# Fitting an antibody around a terminal phenylalanine

A phenylalanine closes the sequence of our target, an HTH asnC-type domain-containing protein from Acinetobacter. In the starting complex, its ring sits between the heavy chain (HC) and light chain (LC) of an antibody Fv. All structures and binding outcomes here come from computation, and none has been measured.

Target: MNVSIAQQNERIDNRILNALRIEDRLSRVALAKKTGLDLEDVKISIQRLKKQGYVETRGSACFLTELAEDVCF

Starting Fv: VH: QVQLVQSGAEVKKPGASVKVSCKASGYTFADRALHWVRQAPGQGLEWMGYIYPKKGIIKYNEKFKGKATMTSDTSASTAYMELSSLRSDDTAVYYCARIRYKRNKVEVYWGQGTTVTVSS VL: DIVMTQSPSTLSASVGDRVTITCKASQSFNMMRAWYQQKPGKAPKLLISDTTNLQSGVPSRFSGSGSGTEFTLTISSLQPDDFATYFCQQTFYGPATFGQGTKLEIK

A model of the two together, with the target as the first chain:
């Protein structure tokens, strides 16, 4: 039942990507509420997803990128 | 309409390399990611990675790092995958594929596949 | 590591039968789940995305369901055109994982 940190990160990131596929322009606080994730985990996840090119931000709002549309193979 | 046309079948000996091409038409090649997937005989599909020319992003499945090298030539609307140090268990059909997930719509397009046979 | 276990590996059935193919993932929350059909010598064809979303042009006898780590493809009344190999898939941002396949053979 041990889940690696990398697996935990993937689970968190995927939940955020799923939420943004349904509704974009969500703040980190709104993402935490909609996903049930701790806000700190959401903040860290958004940074990972921005590095990967899957999420961009404008002010407090988070969006999926065009690349993110193409990588859910 | 989107089309992905791949290079022809290859027969190689162990230790050789091969470069498979995938020519895209019907969309702006540089604007979209293109995936590579392989299928060994009688086996399931294995995702190998994608290339995203617009931003120069390449992502490999860890299993294939060091085996596969993905490149592209935007002026030719063509993606390439080179496989090095071929072994008999690299024998497979190699597909390029494009998928787009936007809201409720999914579009997926496959190349016809390129058979690579590695035998002594 | 994500493991996809697809069952059965081979299924023999007759035209008109109801068939169910099952896929179990070792981990599966908020992941995209899909089903592909593949005929010999051809690339896979997407049948169902997002667990239950039937793709355009796919007959309504195909359906998908599931939650958590288990999801299924059902063909309600098997037709001759349905004899093929079927693959389940899940995807994250990044690595996609496919099941080993189920070969659906005519009895």
């Amino acid at each position: 039942m041990n889940v690696s940190i990398a697996q935990q990160n993937e689970r968190i990131d995927n939940r955020i990507l799923n939420a943004l596929r349904i509704e974009d322009r969500l703040s980190r606080v709104a993402l935490a509420k909609k996903t049930g994730l701790d806000l700190e985990d959401v903040k860290i996840s958004i940074q990972r997803l921005k590095k990967q090119g899957y999420v961009e931000t404008r002010g407090s709002a988070c969006f999926l990128t065009e690349l993110a549309e193409d990588v859910c193979f | 309409q989107v089309q992905l046309v791949q290079s022809g079948a290859e027969v190689k000996k162990p230790g050789a390399s091969v470069k498979v091409s995938c020519k895209a038409s019907g969309y702006t090649f540089a604007d979209r990611a293109l995936h590579w997937v392989r299928q060994a005989p009688g086996q399931g599909l294995e995702w190998m990675g994608y290339i995203y020319p617009k931003k120069g992003i390449i992502k490999y499945n860890e299993k294939f790092k060091g085996k596969a090298t993905m490149t592209s030539d935007t002026s030719a609307s063509t993606a390439y995958m080179e496989l090095s140090s071929l072994r008999s268990d690299d024998t497979a059909v190699y597909y390029c594929a494009r998928i787009r997930y936007k809201r409720n719509k999914v579009e997926v397009y496959w190349g016809q596949g390129t058979t690579v046979t590695v035998s002594s | 590591d994500i493991v996809m276990t697809q069952s059965p590996s081979t299924l023999s059935a007759s035209v008109g039968d109801r068939v169910t193919i099952t896929c179990k993932a070792s981990q599966s929350f908020n992941m995209m789940r899909a089903w592909y059909q593949q005929k010999p010598g051809k690339a896979p064809k997407l049948l169902i995305s997002d667990t239950t979303n039937l793709q355009s042009g796919v007959p309504s006898r195909f359906s998908g369901s599931g939650s958590g780590t288990e999801f299924t493809l059902t063909i309600s009344s098997l037709q001759p055109d349905d004899f093929a190999t079927y693959f389940c898939q899940q995807t994250f941002y990044g690595p996609a994982t496919f099941g080993q396949g189920t070969k659906l053979e005519i009895k």

Numbering is sequential along each chain. Antibody residues carry HC or LC, and all others belong to the target.

That terminal residue, Phe73, reaches as far as the antibody framework. HC loops cover the helical stretch from Glu66 to Val71, while LC loops meet Asn14, Leu17 and Arg21. Each step mutates the template, meaning the best design so far, and is judged against it.

## Step 1: LC p.Tyr93Phe

The predicted effect is neutral, and the template stays. In CDR-L3, LC Tyr93 rests against Leu17. Phenylalanine keeps that contact and adds Ala68, Val71 and Cys72, while LC Phe98 loses Phe73. The ring's wider reach brings no net gain.

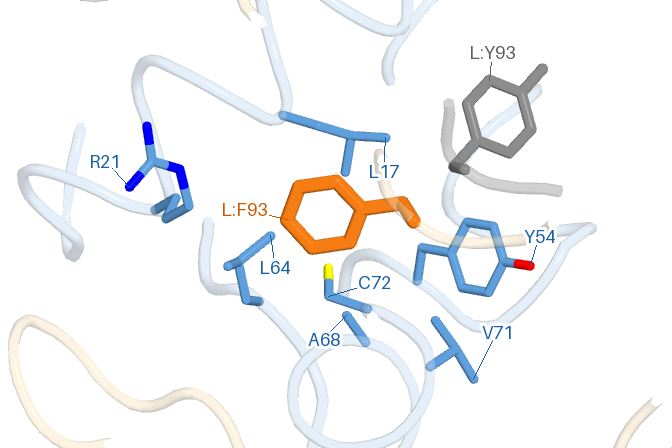
LC p.Tyr93Phe near Leu17, Ala68, Val71 and Cys72, with the old side chain gray, the new one orange and target residues blue. The close-ups each come from a single predicted structure, whose polar contacts are dashed; some don't hold up in repeat predictions, and the text doesn't count them.

## Step 2: HC p.Ile99Val + LC p.Phe29Tyr + LC p.Phe92Tyr

Together these have a positive predicted effect, and all three enter the template. LC Phe29 in CDR-L1 only grazes Asn14, whereas tyrosine lies against Arg11. In CDR-L3, LC Tyr92 keeps Asn14 and adds Glu10. The smaller HC Val99 in CDR-H3 retains Phe73 but gives up Cys72. Tyrosines may suit this polar helix face, though no single mutation can take the credit.

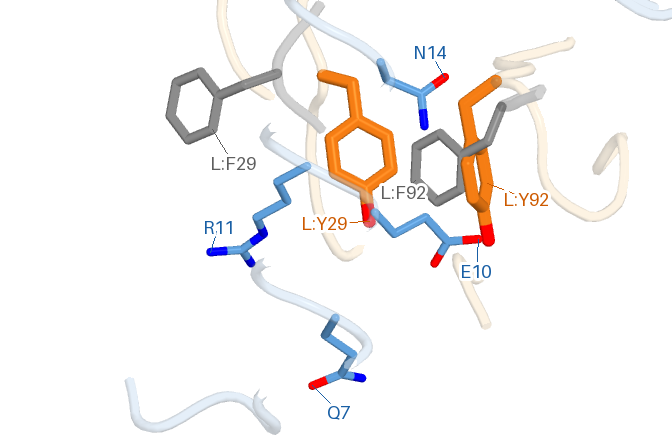
LC p.Phe29Tyr + LC p.Phe92Tyr beside Gln7, Glu10, Arg11 and Asn14.

## Step 3: HC p.Arg100Met + HC p.Tyr101Asn + LC p.Tyr29Asp

This set is neutral in its predicted effect and is not kept. Methionine forfeits the salt bridge from HC Arg100 to Glu69. HC Asn101 hydrogen-bonds to Arg21 where the tyrosine leans on it, and LC Asp29 trades contact with Arg11 for a salt bridge to Arg15. Gains and losses plausibly cancel.

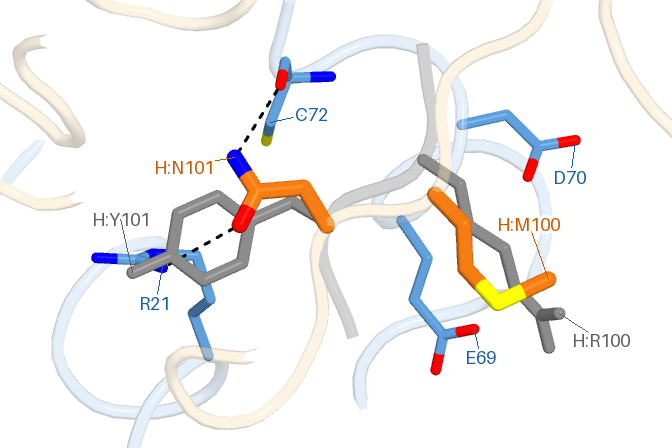
HC p.Arg100Met + HC p.Tyr101Asn with Arg21, Glu69, Asp70 and Cys72.

## Step 4: LC p.Tyr93Arg

The predicted effect is negative, so tyrosine stays. In this template, LC Tyr93 nestles among Asn14, Leu17, Ala68, Val71 and Cys72. Arginine keeps only Leu17 from that group and finds new partners, including salt bridges to Glu10 and Asp13. These apparently do not repay leaving a largely nonpolar patch.

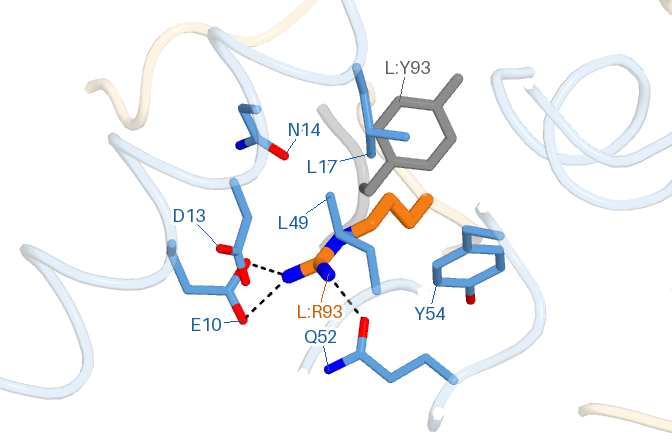
LC p.Tyr93Arg among Glu10, Asp13, Asn14, Leu17 and Tyr54.

## Step 5: LC p.Gln27Trp

With a neutral predicted effect, this mutation is left behind. LC Gln27 in CDR-L1 hydrogen-bonds to Arg11, and tryptophan lies against that residue instead. Arginine can partner both polar groups and aromatic rings, which may make this an even exchange.

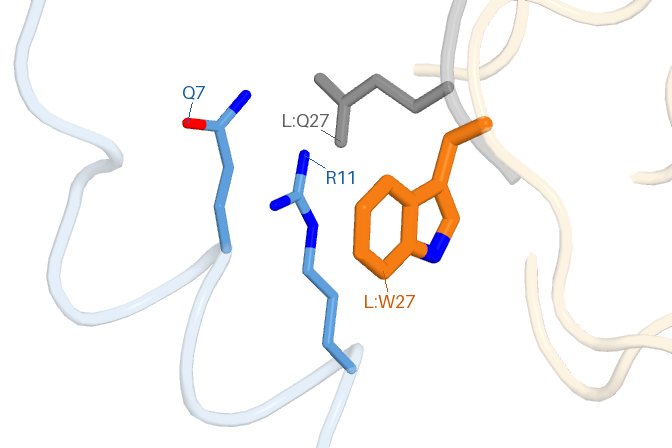
LC p.Gln27Trp next to Gln7 and Arg11.

## Step 6: HC p.His35Leu + HC p.Ala97Tyr + LC p.Ala96Phe

The combination has a negative predicted effect and is dropped. Leucine cannot make the hydrogen bond from HC His35 to the Asp70 backbone, and it also loses Val71 and Phe73. HC Ala97 touches Phe73, but tyrosine there finds no stable target partner. Although LC Phe96 reaches more of the target than alanine does, Phe73 parts from HC Val37, HC Trp47 and HC Val99, suggesting that the added bulk distorts its pocket.

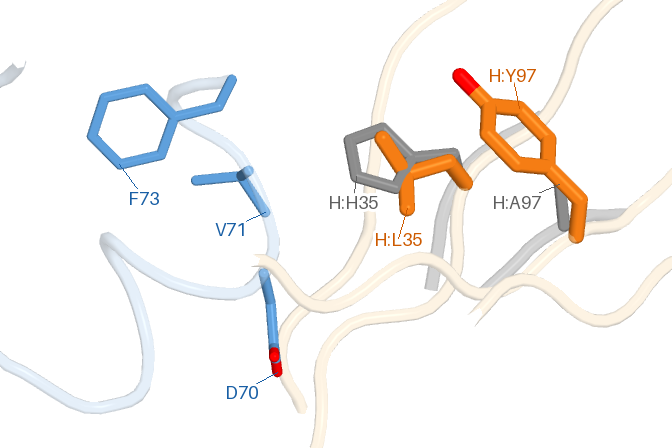
HC p.His35Leu + HC p.Ala97Tyr around Asp70, Val71 and Phe73.

## Step 7: LC p.Thr91Val

Here the predicted effect is positive, and LC Val91 joins the template. Both the old and new CDR-L3 side chains touch Cys72 and Phe73. Threonine hydrogen-bonds to the Phe73 backbone in the starting design, but no longer does so going into this step. Swapping its hydroxyl for a methyl preserves the shape and probably suits these nonpolar neighbours better.

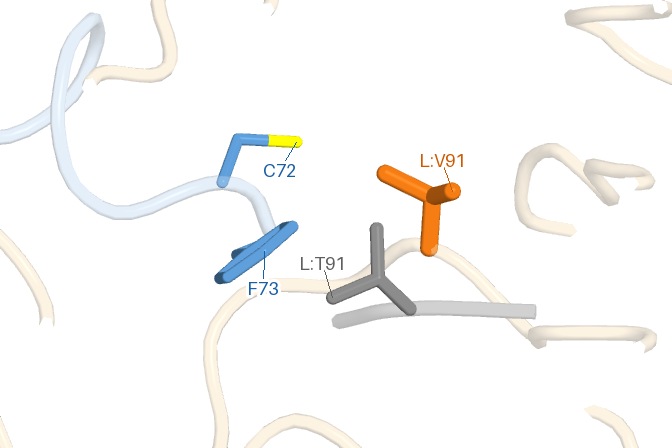
LC p.Thr91Val against Cys72 and Phe73.

## Step 8: HC p.Val108Tyr

The predicted effect is neutral, leaving the template unchanged. Neither side chain at this CDR-H3 position makes lasting contact with the target, which may be why a much larger residue matters so little.

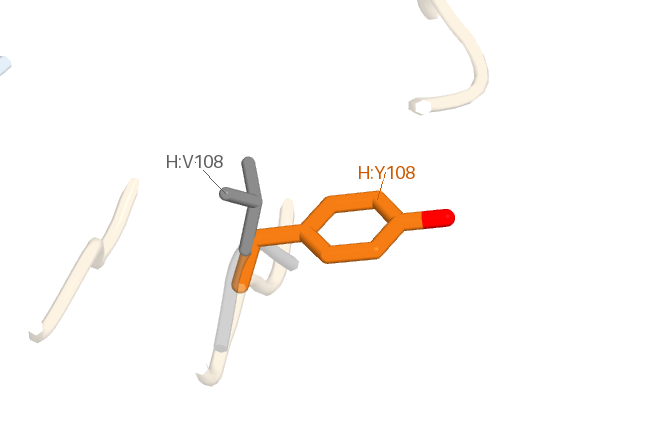
HC p.Val108Tyr, with no target residue near enough to draw.

## Step 9: LC p.Tyr93Phe

On the current template, this mutation's predicted effect is negative, and it is discarded. Both rings contact Asn14, Leu17, Ala68 and Cys72, and the backbone hydrogen bond to Asn14 survives, so the contacts do not explain the decline. The contrast with step 1 suggests that a mutation's value depends on the surrounding sequence.

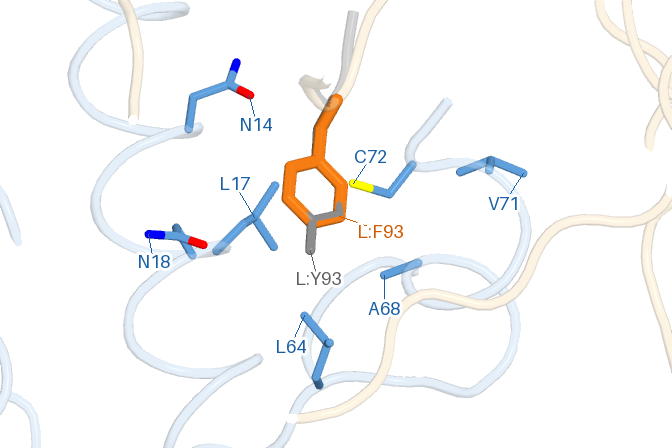
LC p.Tyr93Phe amid Asn14, Leu17, Ala68 and Cys72.

## Step 10: LC p.Tyr93His

A strongly negative predicted effect rules out histidine. It touches Leu17 and Tyr54 but lacks the tyrosine's contacts with Asn14, Ala68 and Cys72. LC Tyr29 also loses a hydrogen bond to Glu10. The smaller, more polar ring seems less able to span the gap between the target's helices.

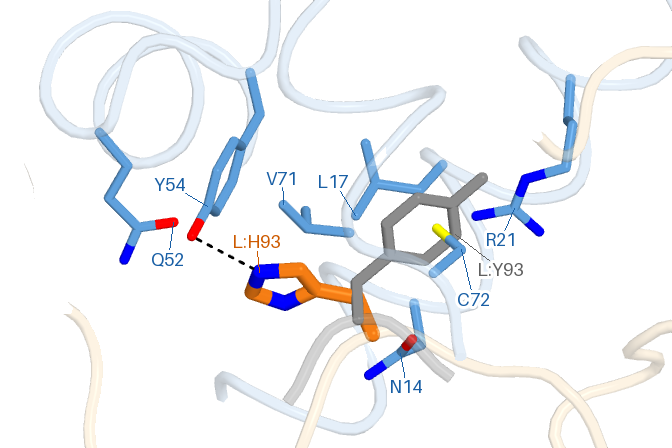
LC p.Tyr93His with Asn14, Leu17, Tyr54 and Cys72.

## Step 11: HC p.Arg32Asn + LC p.Gly94Ala + LC p.Ala96Leu

The predicted effect is strongly negative, and none of these is kept. HC Arg32 in CDR-H1 forms salt bridges with Glu69 and Asp70, while the short, uncharged asparagine merely brushes Asp70. LC Ala94, like the glycine it replaces, hardly meets the target. LC Leu96 still touches Phe73, but HC Trp47 and LC Phe98 no longer do. Lost charge pairing and a crowded pocket could both contribute.

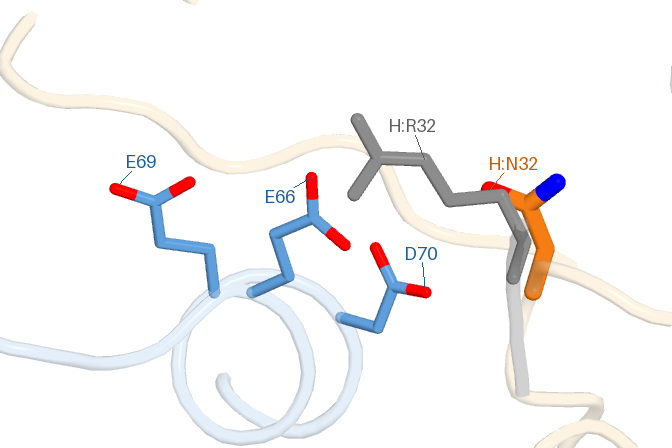
HC p.Arg32Asn facing Glu66, Glu69 and Asp70.

## Step 12: HC p.Tyr52Phe

Removing this hydroxyl has a negative predicted effect, so the template keeps tyrosine. Either ring sits against Leu67 from CDR-H2, and the contacts offer no clear reason for the difference.

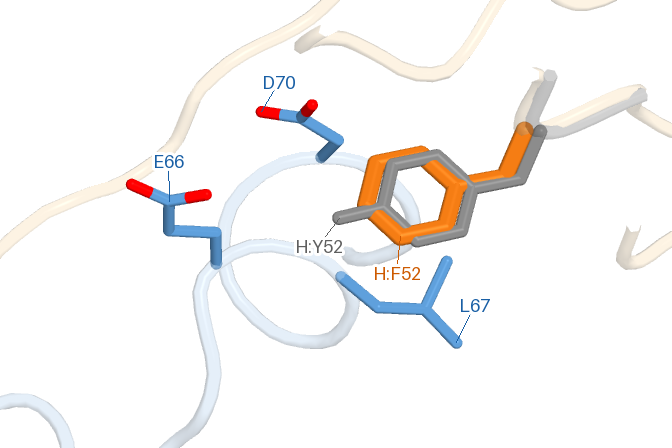
HC p.Tyr52Phe beside Glu66, Leu67 and Asp70.

## Step 13: HC p.Asp31Glu + HC p.Arg103Tyr + LC p.Ser28Asn

For this trio the predicted effect is negative, and the template stands. HC Tyr103 preserves the arginine's backbone bonding to Arg21 and adds a hydrogen bond to Asp24, while LC position 28 stays at the fringe of Arg11. HC Asp31 only skims Asp70, but the longer glutamate brings its charge close to Glu66. Repulsion is a plausible cause, though it is not tested alone.

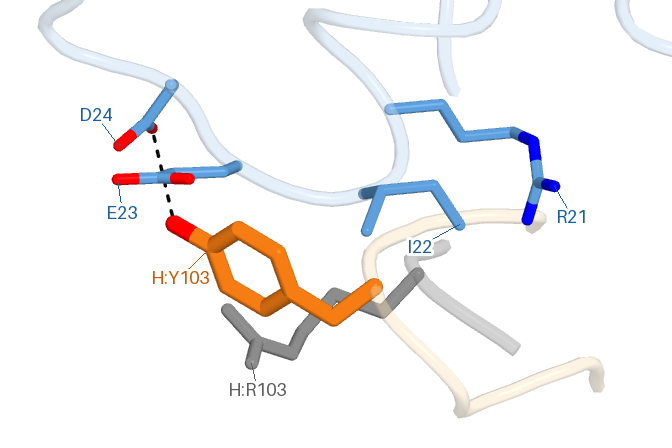
HC p.Arg103Tyr along Arg21, Ile22, Glu23 and Asp24.

## Step 14: LC p.Tyr29Leu

The predicted effect is strongly negative, so leucine is rejected. LC Tyr29 lies across Glu10, Arg11 and Asn14 and hydrogen-bonds to Glu10. Leucine holds none of these, and nearby LC Met31 and LC Met32 lose Asn18 and Arg21, respectively. A shorter aliphatic side chain seems to offer this polar surface little.

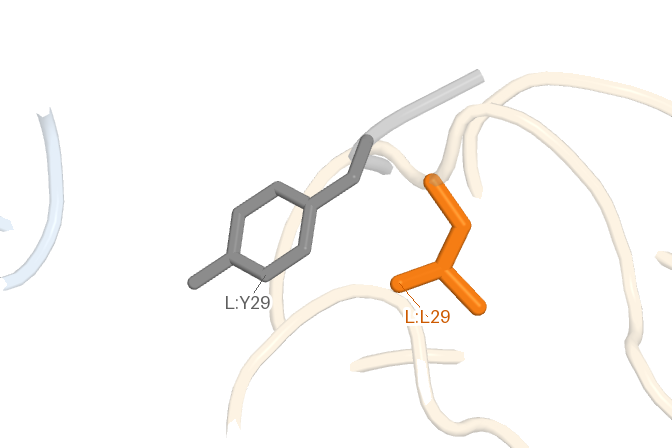
LC p.Tyr29Leu, with the old binder laid onto the new pose and no target residue close enough to draw.

## Step 15: HC p.Ala33Asn

This mutation's predicted effect is strongly negative, and alanine remains. HC Ala33 in CDR-H1 sits against Asp70 and hydrogen-bonds to it through its own backbone. Asparagine still touches Asp70, but that bond disappears and the pose shifts. The salt bridges from HC Arg32 to Glu69 and HC Lys54 to Glu66 also break. A small side chain probably lets the backbone approach closely.

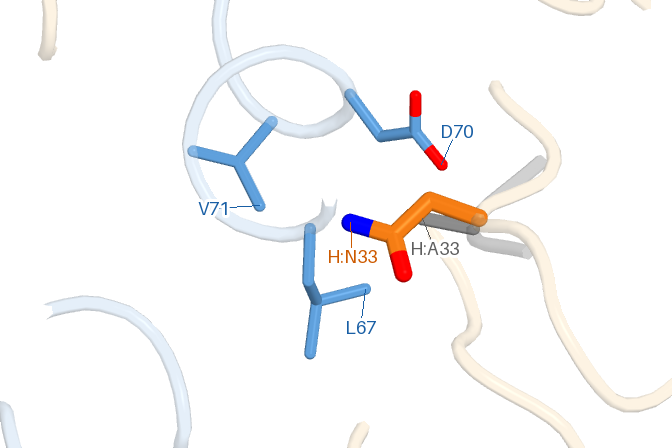
HC p.Ala33Asn near Leu67, Asp70 and Val71, with the old binder overlaid on the new pose.

## Step 16: LC p.Tyr93Gln

Glutamine has a strongly negative predicted effect and is not adopted. The backbone hydrogen bond to Asn14 persists, but the tyrosine's packing against Asn14, Leu17, Ala68 and Cys72 is gone, and LC Tyr29 loses Glu10. The backbone bond appears insufficient without a side chain that fills the patch.

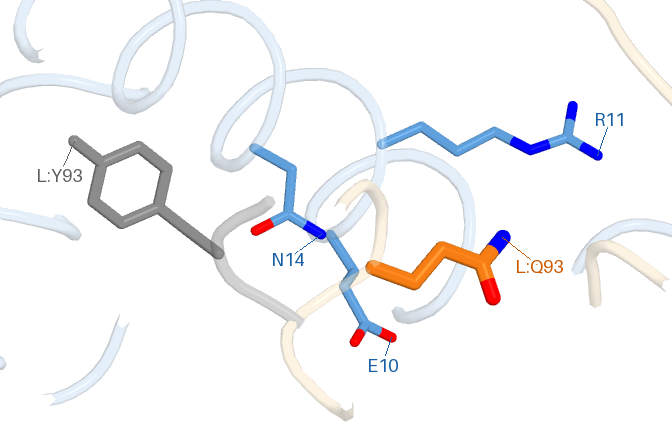
LC p.Tyr93Gln near Glu10, Arg11 and Asn14, with the old binder superimposed on the new pose.

## Step 17: LC p.Tyr29Arg

The predicted effect is negative, and the template is unchanged. Arginine could in principle pair with Glu10, yet it makes only glancing contact. Losing the tyrosine's hydrogen bond and its broad contact with Glu10, Arg11 and Asn14 probably accounts for the cost.

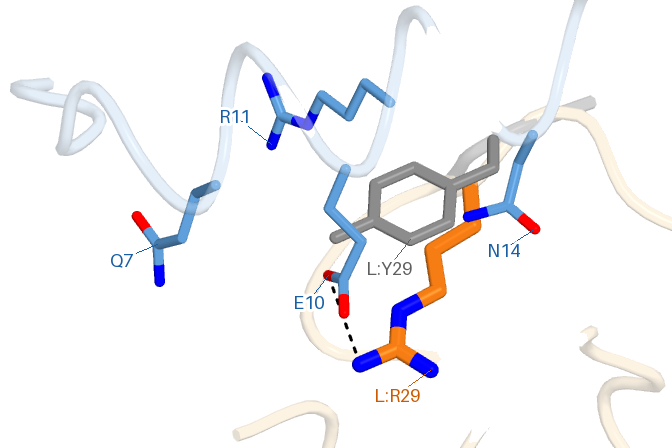
LC p.Tyr29Arg by Gln7, Glu10, Arg11 and Asn14.

## Step 18: HC p.Val106Tyr

A positive predicted effect brings this mutation into the template. HC Val106 in CDR-H3 has no lasting target contact, and tyrosine only just reaches Cys72 and Phe73. Meanwhile, HC Tyr101 gains packing and a hydrogen bond with Arg21, which LC Met32 releases. The benefit may therefore be indirect, through the shape of the loop.

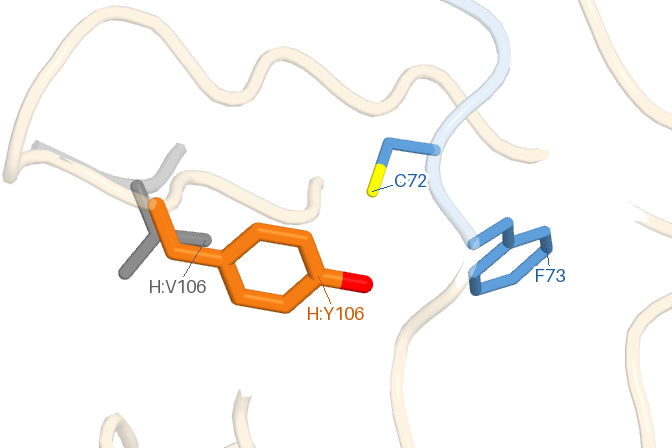
HC p.Val106Tyr near Cys72 and Phe73.

## The resulting design

The best design comes from step 18 and carries HC p.Ile99Val + HC p.Val106Tyr + LC p.Phe29Tyr + LC p.Thr91Val + LC p.Phe92Tyr. Relative to the start, the predicted effect is strongly positive, and the interface is modelled with confidence.

Final Fv: VH: QVQLVQSGAEVKKPGASVKVSCKASGYTFADRALHWVRQAPGQGLEWMGYIYPKKGIIKYNEKFKGKATMTSDTSASTAYMELSSLRSDDTAVYYCARVRYKRNKYEVYWGQGTTVTVSS VL: DIVMTQSPSTLSASVGDRVTITCKASQSYNMMRAWYQQKPGKAPKLLISDTTNLQSGVPSRFSGSGSGTEFTLTISSLQPDDFATYFCQQVYYGPATFGQGTKLEIK

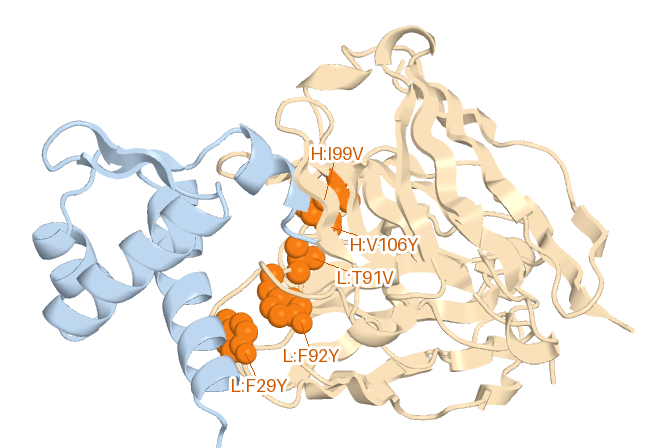
The whole final complex, with the target pale blue, the binder pale orange and side chains that differ from the start as orange spheres.

## What this target wants from a binder

The predictions favor a snug, largely nonpolar pocket for Phe73. Its lining includes HC His35, HC Val37, HC Trp47, HC Val99 and HC Trp110, opposite LC Val91, LC Ala96 and LC Phe98. Valine is preferred to threonine at LC 91, and tyrosine to valine at HC 106 on the rim.

Along the acidic stretch of Glu66, Glu69 and Asp70, the favored design offers positive charge from HC Arg32, HC Lys54 and HC Arg100. It keeps the small HC Ala33 against Asp70 and HC Tyr52 against Leu67.

On the light-chain side, the predictions favor tyrosine at LC 93, spanning Asn14, Leu17, Ala68 and Cys72. Tyrosine also suits LC 29, beside Glu10 and Arg11, although aspartate, which finds Arg15, is tolerated in one combination.

They argue against leucine or arginine at LC 29, against arginine, histidine or glutamine at LC 93, and against asparagine at HC 33. Combinations that add bulk around Phe73, remove HC Arg32 or bring an acid near Glu66 also fare poorly. Even trading tyrosine for phenylalanine at HC 52 or LC 93 can weaken predicted binding while that residue's contacts look the same.